Antibody mutations at a helical site on a YcgL domain

A binder to this site must accommodate opposite charges lying close together on one helix, while also covering nonpolar side chains nearby. The target is the bacterial YcgL domain-containing protein IMCC3088_283, and the binder is an antibody Fv. All structures and binding outcomes here are computational estimates, and none has been measured.

Target sequence: MLTQIYASDRKPGYYLYVPKDANLQDLPEALIKPLGALRKSLLLMITPAQKLANADPVKVLESLTERGFYLQLPPKDDPLEALYS

Starting Fv: VH: DVQLQESGPSLVKPSQTLSLTCSVTGDSITSGSWSWIRKFPGNRLEYMGYVLFTGSTNYNPSLKSRISITRDTSKNQYYLDLNSVTTEDTATYYCANLRMGYWGQGTLVTVSA VL: DIVLTQSPATLSVTPGNSVSLSCRASQSVIGYLHWYQQKSHESPRLLIKAFGQRASGIPSRFSGSGSGTDFTLSINSVETEDFGMYFCQQDESDPYTFGGGTKLEIK

Here is the predicted structure of the unmutated complex.
Amino acid sequence: MLTQIYASDRKPGYYLYVPKDANLQDLPEALIKPLGALRKSLLLMITPAQKLANADPVKVLESLTERGFYLQLPPKDDPLEALYS
Amino acid sequence: DVQLQESGPSLVKPSQTLSLTCSVTGDSITSGSWSWIRKFPGNRLEYMGYVLFTGSTNYNPSLKSRISITRDTSKNQYYLDLNSVTTEDTATYYCANLRMGYWGQGTLVTVSA
Amino acid sequence: DIVLTQSPATLSVTPGNSVSLSCRASQSVIGYLHWYQQKSHESPRLLIKAFGQRASGIPSRFSGSGSGTDFTLSINSVETEDFGMYFCQQDESDPYTFGGGTKLEIK
């Protein structure tokens, strides 16, 4: 599934996955409002075999299909590893 | 219209395997997550496990290795096997897609000598 | 396992009054909490989906609120058809779990 990933400025390390053509205004306010401003981060074709750093791609696809979104939280033990590369 | 229907025996002897079928119409089990839930006497609900659209399963640890959930995508059916049953397994068994709110009618299974 | 504690166990109400049912999680489920109604001899009926979304065909007198560990189902102007059992359910973490239920009964 072609998936647009958004980063939350208010909650660093939180990412919102939606189908590419999703209208964010159709998502629940209780999901969106705490995230504040969202900026496009990555556009990715997700398949069951797609490796994701902090998510199971099968669970992501199931959530996108049945809920219309997937919310990724930061891992507790990985705050700054991206800065070391 | 999505419909789920449980089928199987209503009486099972202790130590045997309880086997149930969920027949799904109006949606494909190759999309989403498909679960088994049971309701004990006294209105306590227990999540038993699910099978995902890929065939991957997840089981409640309380059932340990007694549970198996399988599927036949060509029949659009998925199955519950619960091994080594006791009278404590007497319950109404439901098949469901919990996220979409689709539930079967439920089938009462009594475990008795 | 995430334990969902529902309170009160029984709630008696006169039709036309409003009520709130509580569900408290032992750890955060973020917003991944659902509410079901189950009447005698019926299958559970989904009322509220994750993040407080009312399910299709559910009357607007039902609403869900809360996040993290504390969640509320509100029923404005209870109707006679609303009496029965109410369960919360989380699907944030495996295994998925249900609350013990609240019985809504006529006063």
């Amino acid at each position: 599934m072609l998936t647009q990933i958004y980063a939350s400025d208010r909650k660093p390390g939180y990412y919102l996955y939606v189908p590419k053509d999703a209208n964010l205004q159709d998502l629940p306010e209780a999901l969106i409002k705490p995230l504040g401003a969202l900026r496009k981060s990555l556009l990715l074709m997700i398949t069951p075999a797609q490796k994701l750093a902090n998510a199971d791609p099968v669970k992501v696809l199931e959530s996108l299909t049945e809920r219309g979104f997937y919310l990724q939280l930061p891992p507790k033990d990985d705050p700054l590893e991206a800065l070391y590369s | 219209d999505v419909q789920l229907q449980e089928s199987g025996p209503s009486l099972v002897k202790p130590s045997q395997t309880l086997s149930l079928t969920c027949s799904v119409t109006g949606d494909s089990i190759t999309s989403g997550s498909w679960s088994w839930i049971r309701k004990f006497p006294g209105n306590r609900l227990e999540y038993m496990g699910y099978v995902l659209f890929t065939g991957s399963t997840n089981y409640n640890p309380s059932l340990k290795s007694r549970i198996s959930i399988t599927r036949d995508t060509s029949k659009n059916q998925y199955y519950l096997d619960l091994n080594s049953v006791t009278t404590e397994d007497t319950a109404t068994y439901y098949c469901a897609n919990l996220r979409m709110g689709y539930w079967g009618q439920g089938t009462l299974v009594t475990v008795s000598a | 396992d995430i334990v969902l504690t529902q309170s009160p166990a029984t709630l008696s109400v006169t039709p036309g009054n409003s009520v709130s049912l509580s569900c408290r999680a032992s750890q955060s489920v973020i917003g991944y909490l659902h509410w079901y109604q189950q009447k005698s001899h019926e299958s559970p009926r989904l009322l509220i989906k994750a993040f407080g979304q009312r399910a299709s065909g559910i009357p607007s007198r039902f609403s869900g609120s809360g996040s993290g560990t504390d969640f509320t189902l509100s029923i404005n102007s209870v109707e006679t058809e609303d009496f029965g059992m109410y369960f919360c359910q989380q699907d944030e973490s495996d295994p998925y779990t249900f609350g013990g239920g609240t019985k809504l009964e006529i006063k």

Heavy- and light-chain residues carry the prefixes H: and L:, and target residues carry none. Numbering is sequential along each chain and follows no antibody convention.

In the starting model, the heavy chain lies against the helix bearing Val58, Lys59, Leu61, Glu62, Glu66 and Arg67. The light chain pairs acidic side chains with Lys59 and Arg67 and covers a nonpolar patch of Pro28, Ala30, Leu31 and Phe69. Each mutant is built on, and compared with, the current lead, which is initially the starting design.

Mutant 1. H:Asn97→Glu replaces a CDR-H3 amide that hydrogen-bonds to Glu66. The mutation is predicted to impair binding severely and is dropped. No reliable complex emerges, but a likely cause is that a hydrogen-bond donor has become a negative charge facing another carboxylate.

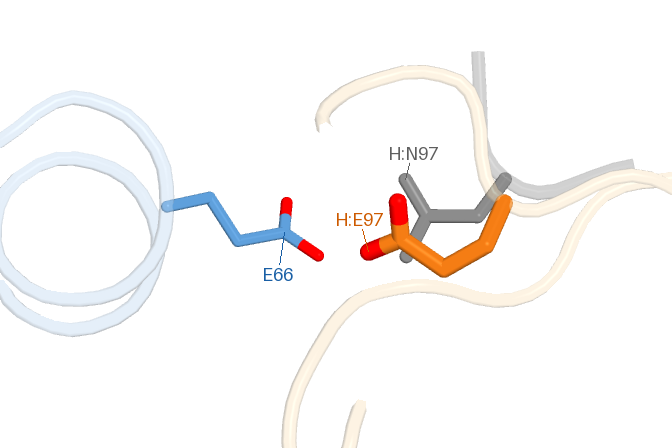
H:Asn97→Glu near Glu66, overlaid on the earlier design's pose, with the old side chain gray, the new one orange and target residues blue. In every panel, a dashed line is a polar contact in that particular model; the text goes by what most predictions agree on, which may be fewer bonds.

Mutant 2. L:Phe51→Leu alters the CDR-L2 ring that rests on Pro28, Ala30, Leu31 and Phe69. The calculation strongly disfavors it, and phenylalanine stays. The mutant's placement is uncertain. Leucine is also nonpolar, but may lack the broad, flat face needed to span this patch.

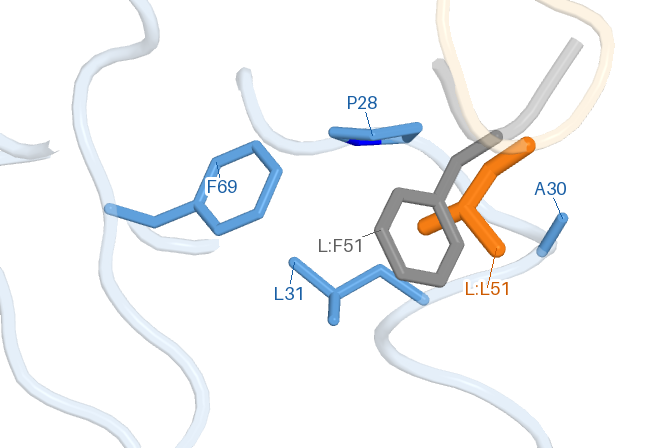
L:Phe51→Leu, overlaid on the earlier pose, with Pro28, Ala30, Leu31 and Phe69.

Mutant 3. L:Gln53→Trp changes a nearby CDR-L2 residue that lies against Pro28. This mutant underperforms by a wide margin in silico and is set aside. Without a dependable model of the complex, one can only suggest that the rigid indole is too bulky for the edge of the patch.

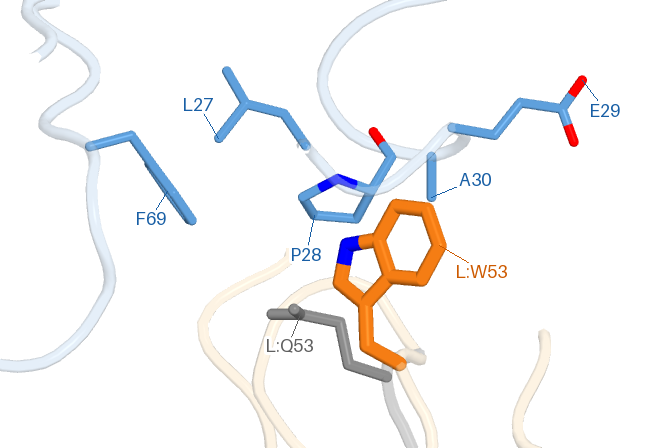
L:Gln53→Trp, overlaid on the earlier pose, with Leu27, Pro28, Glu29, Ala30 and Phe69.

Mutant 4. H:Phe53→Met replaces the CDR-H2 ring that covers Val58, Leu61 and Glu62. Binding is predicted to suffer, so the current lead stands. Methionine retains only the Leu61 contact, and H:Arg99 stops packing against Glu62. A narrow, flexible chain probably covers this helical face less well than a phenyl ring.

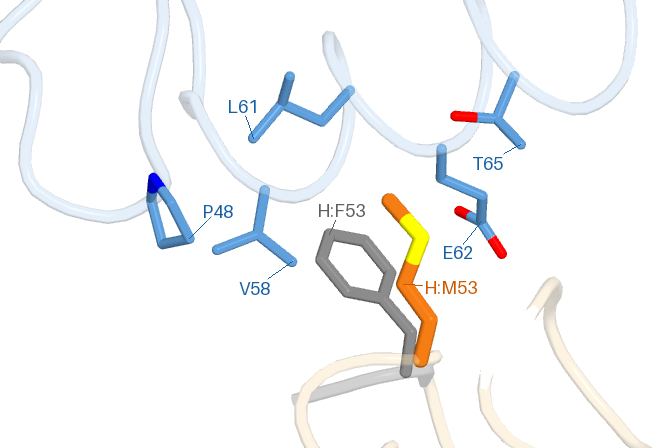
H:Phe53→Met with Pro48, Val58, Leu61, Glu62 and Thr65.

Mutant 5. L:Ala50→Ile in CDR-L2 is combined with L:Tyr96→Phe in CDR-L3, where the original residues only graze Arg67 and Lys59, respectively. The pair is disfavored by the calculation, and neither is kept. L:Ile50 packs against Arg67 and Phe69, L:Phe96 has no persistent target contact, and the hydrogen bond from H:Asn97 to Glu66 disappears. That loss may outweigh the added packing, although it cannot be assigned to either mutation alone.

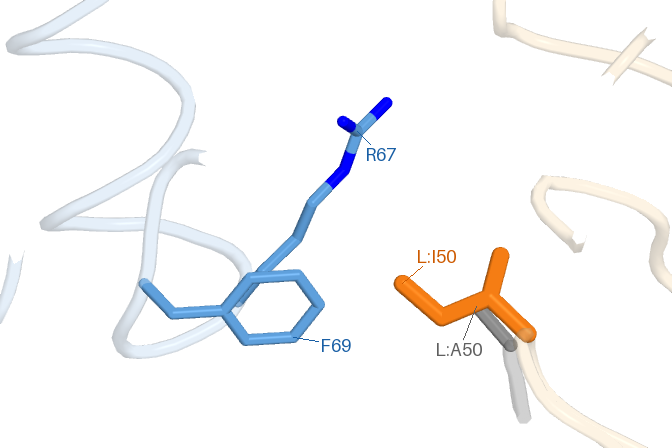
L:Ala50→Ile with Arg67 and Phe69.

Mutant 6. H:Phe53→Tyr adds a hydroxyl to the ring on Val58, Leu61 and Glu62. The mutant underperforms in silico and is discarded. Tyrosine sits against Thr65 instead. H:Tyr50 trades its hydrogen bond to Lys59 for packing on Val58 and Glu62, H:Ser56 meets Val58, and H:Arg99 loses its packing on Glu62. Together with the methionine result, this shift suggests that the position needs a ring without a polar tip.

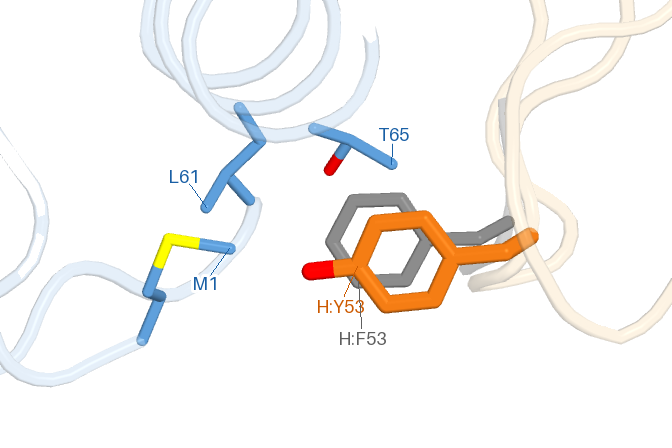
H:Phe53→Tyr, with the earlier binder overlaid on the new pose, alongside Met1, Leu61 and Thr65.

Mutant 7. L:Tyr32→Leu replaces the CDR-L1 ring that lies against Arg67. The mutation is predicted to impair binding and is not retained. Leucine contacts Phe69 instead, and the heavy chain readjusts. H:Ser33 shifts its packing from Glu62 to Glu66, H:Phe53 leaves Leu61, and H:Tyr50 again exchanges its Lys59 hydrogen bond for packing. Aromatic rings associate well with arginine, so tyrosine may help hold the whole interface in register.

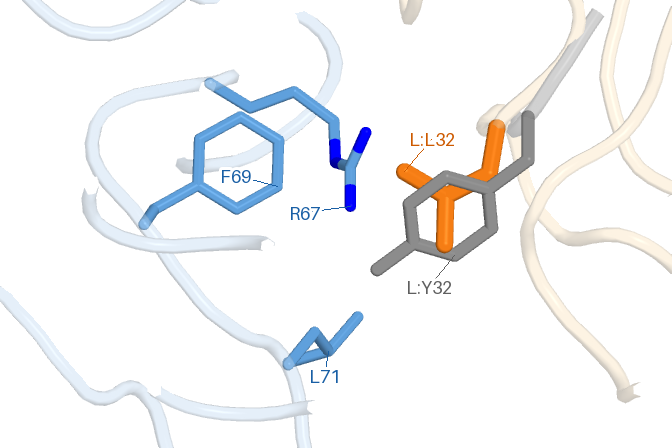
L:Tyr32→Leu with Arg67, Phe69 and Leu71.

Mutant 8. H:Ser33→Asn accompanies L:Asp94→Gly. The CDR-H1 serine touches Glu62 and hydrogen-bonds to Glu66 through its backbone, while the CDR-L3 aspartate forms a salt bridge with Lys59. The calculation weighs heavily against this mutant, and both mutations are dropped. No trustworthy binding arrangement is found. Glycine removes the lysine's charged partner and asparagine may crowd the glutamates, but their effects cannot be separated.

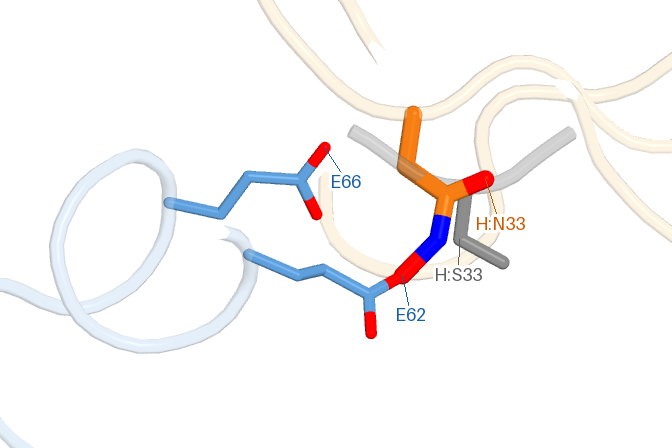
H:Ser33→Asn with Glu62 and Glu66.

Mutant 9. L:Tyr32→Trp enlarges the ring beside Arg67. A large loss of binding is predicted, and tyrosine remains. The complex cannot be modelled with confidence. Since leucine also fares poorly in silico, the position plausibly requires both an aromatic face and a size close to that of tyrosine.

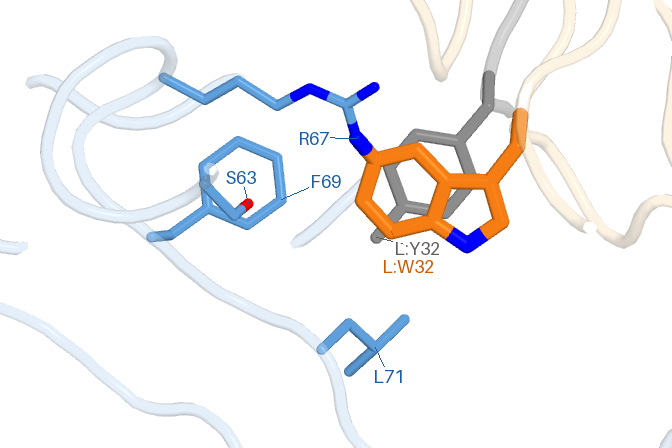
L:Tyr32→Trp with Ser63, Arg67, Phe69 and Leu71.

Mutant 10. H:Arg99→Lys changes a CDR-H3 residue that forms a salt bridge with Glu62 and packs against both it and the like-charged Arg67. The mutant outperforms in silico and becomes the current lead. Lysine preserves these contacts and adds packing on Glu66. It lies near the positive charges of both Lys59 and Arg67, so relief of repulsion is an unlikely explanation. Its slimmer tip may simply fit better between the glutamates.

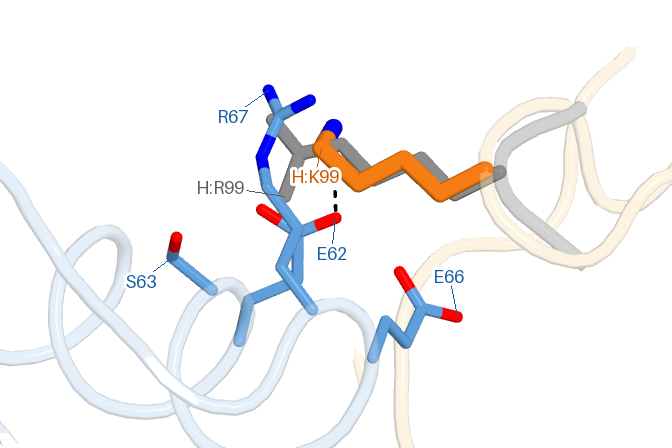
H:Arg99→Lys with Glu62, Ser63, Glu66 and Arg67.

Mutant 11. H:Tyr50→His is paired with L:Ile30→Tyr. The CDR-H2 tyrosine hydrogen-bonds to Lys59, and the CDR-L1 isoleucine rests on Leu73. The calculation disfavors the combination, leaving the current lead unchanged. L:Tyr30 spreads across Tyr14, Leu71 and Leu73, whereas the shorter H:His50 makes no lasting target contact. Losing the Lys59 bond may cost more than the extra packing returns, though neither mutation is tested alone.

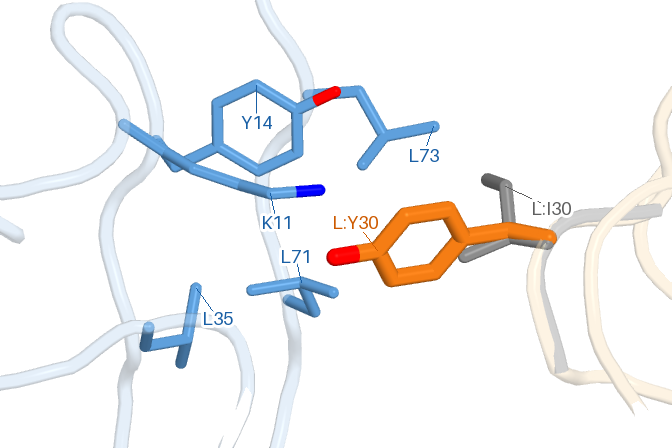
L:Ile30→Tyr with Lys11, Tyr14, Leu35, Leu71 and Leu73.

Mutant 12. H:Asn97→Asp alters the hydrogen-bond partner of Glu66, and L:Ser28→Thr changes a CDR-L1 residue with no consistent target contact. The pair is predicted to impair binding and is not carried forward. L:Thr28 likewise stays free of the target. H:Asp97 puts a negative charge near Glu66, and H:Ser33 loses its backbone bond to that residue. New Leu71 contacts from L:Tyr32 and L:Phe51 apparently do not compensate. Repulsion is the likeliest cause, consistent with mutant 1, although the threonine's contribution is not isolated.

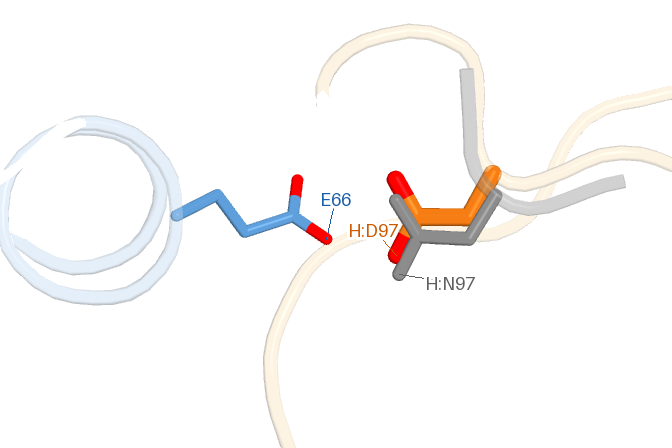
H:Asn97→Asp with Glu66.

Mutant 13. L:Asp94→Glu lengthens an acidic side chain that bridges to Lys59 in the starting model but only brushes it in the current lead. The calculation favors this mutant, which takes over as the current lead with H:Lys99 retained. Glutamate restores the salt bridge, probably because its extra methylene brings the carboxylate within easier reach of the lysine.

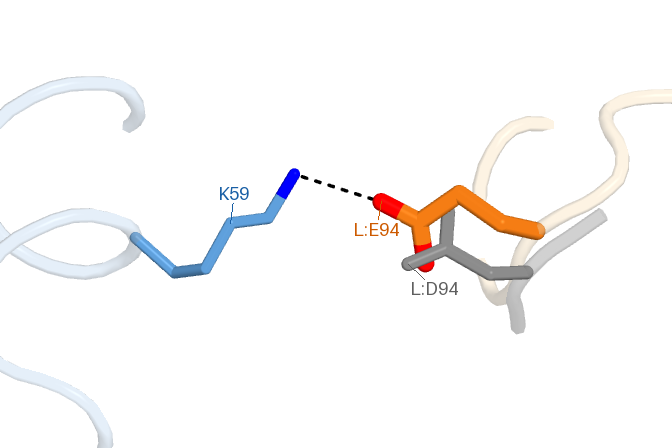
L:Asp94→Glu with Lys59.

Mutant 14. L:Phe51→Tyr adds a hydroxyl to the ring covering Pro28, Ala30, Leu31 and Phe69. It underperforms in silico, and phenylalanine is kept. Tyrosine touches the same residues, so the contacts do not explain the difference. One possibility is the cost of stripping water from a hydroxyl beside a nonpolar surface.

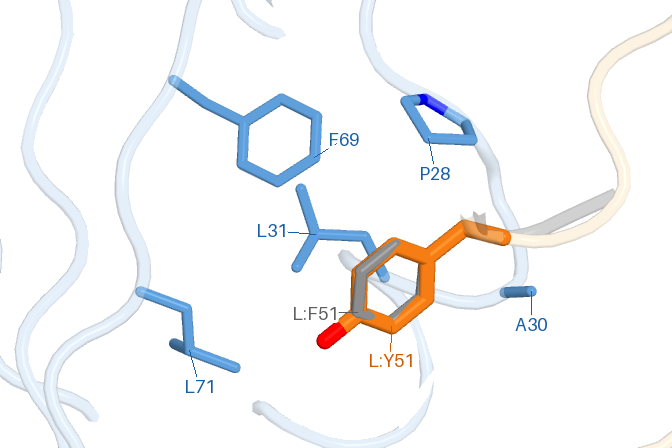
L:Phe51→Tyr with Pro28, Ala30, Leu31, Phe69 and Leu71.

Mutant 15. H:Ser31→Arg and H:Gly32→Ile change adjacent CDR-H1 residues. The serine has only slight contact with Thr65, and the glycine with Glu62 and Glu66. Together they are predicted to improve binding, and both join the current lead. H:Arg31 still only skims Thr65, but H:Ile32 packs against Glu66. H:Ser33 gains a further hydrogen bond to Glu66, while it and H:Leu52 lose packing on Glu62. A closer fit around Glu66 may explain the gain, but neither mutation can be credited alone.

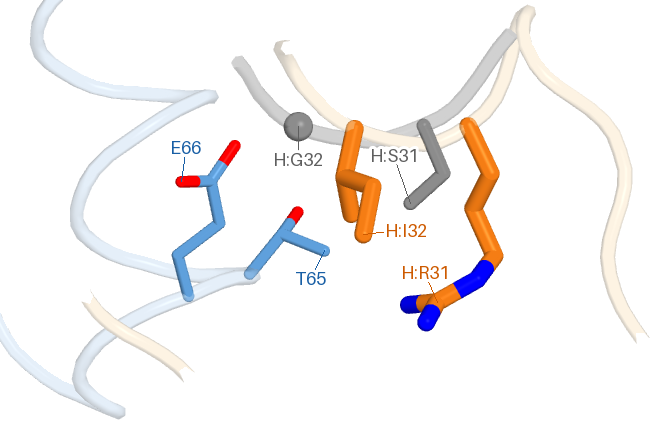
H:Ser31→Arg and H:Gly32→Ile with Thr65 and Glu66.

The best design overall is mutant 15, which carries H:Ser31→Arg, H:Gly32→Ile, H:Arg99→Lys and L:Asp94→Glu. It far outperforms the starting design in silico, and its interface is modelled with confidence. In that model, the light chain also reaches the target's C-terminus: L:Ile30, L:Phe51 and the framework residue L:Ser67 contact Tyr84, and L:Ser67 hydrogen-bonds to the backbone of Ser85.

Final Fv: VH: DVQLQESGPSLVKPSQTLSLTCSVTGDSITRISWSWIRKFPGNRLEYMGYVLFTGSTNYNPSLKSRISITRDTSKNQYYLDLNSVTTEDTATYYCANLKMGYWGQGTLVTVSA VL: DIVLTQSPATLSVTPGNSVSLSCRASQSVIGYLHWYQQKSHESPRLLIKAFGQRASGIPSRFSGSGSGTDFTLSINSVETEDFGMYFCQQDESEPYTFGGGTKLEIK

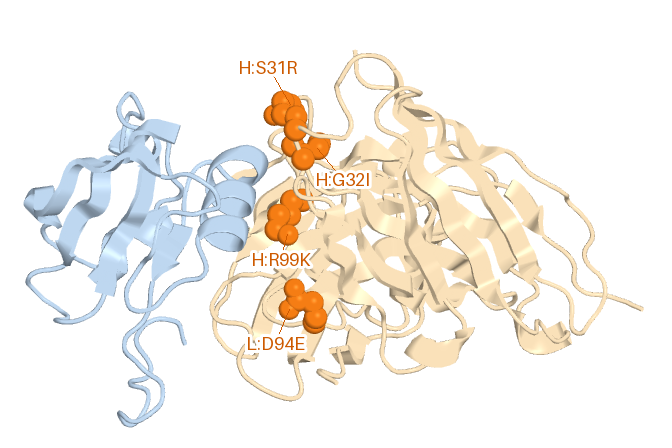
The final complex, with the target pale blue, the binder pale orange and side chains that differ from the start as orange spheres.

For this target, the predictions favor a binder that meets each charge on the helix with a partner of suitable length. H:Lys99 pairs with Glu62, L:Glu94 and H:Tyr50 engage Lys59, and L:Asp91 and the ring of L:Tyr32 attend Arg67. Glu66 is best served by neutral hydrogen-bond donors at H:Asn97 and H:Ser33, with packing from H:Met100 and H:Ile32, the latter tested only alongside H:Arg31. The nonpolar surfaces favor phenylalanine over both tyrosine and the aliphatic alternatives tried, with H:Phe53 on Val58 and Leu61 and L:Phe51 on Pro28, Ala30, Leu31 and Phe69. The calculations argue against an acid at H:97, tryptophan at L:32 or L:53, leucine at L:32, and extra packing that comes at the expense of hydrogen bonds to Lys59 or Glu66.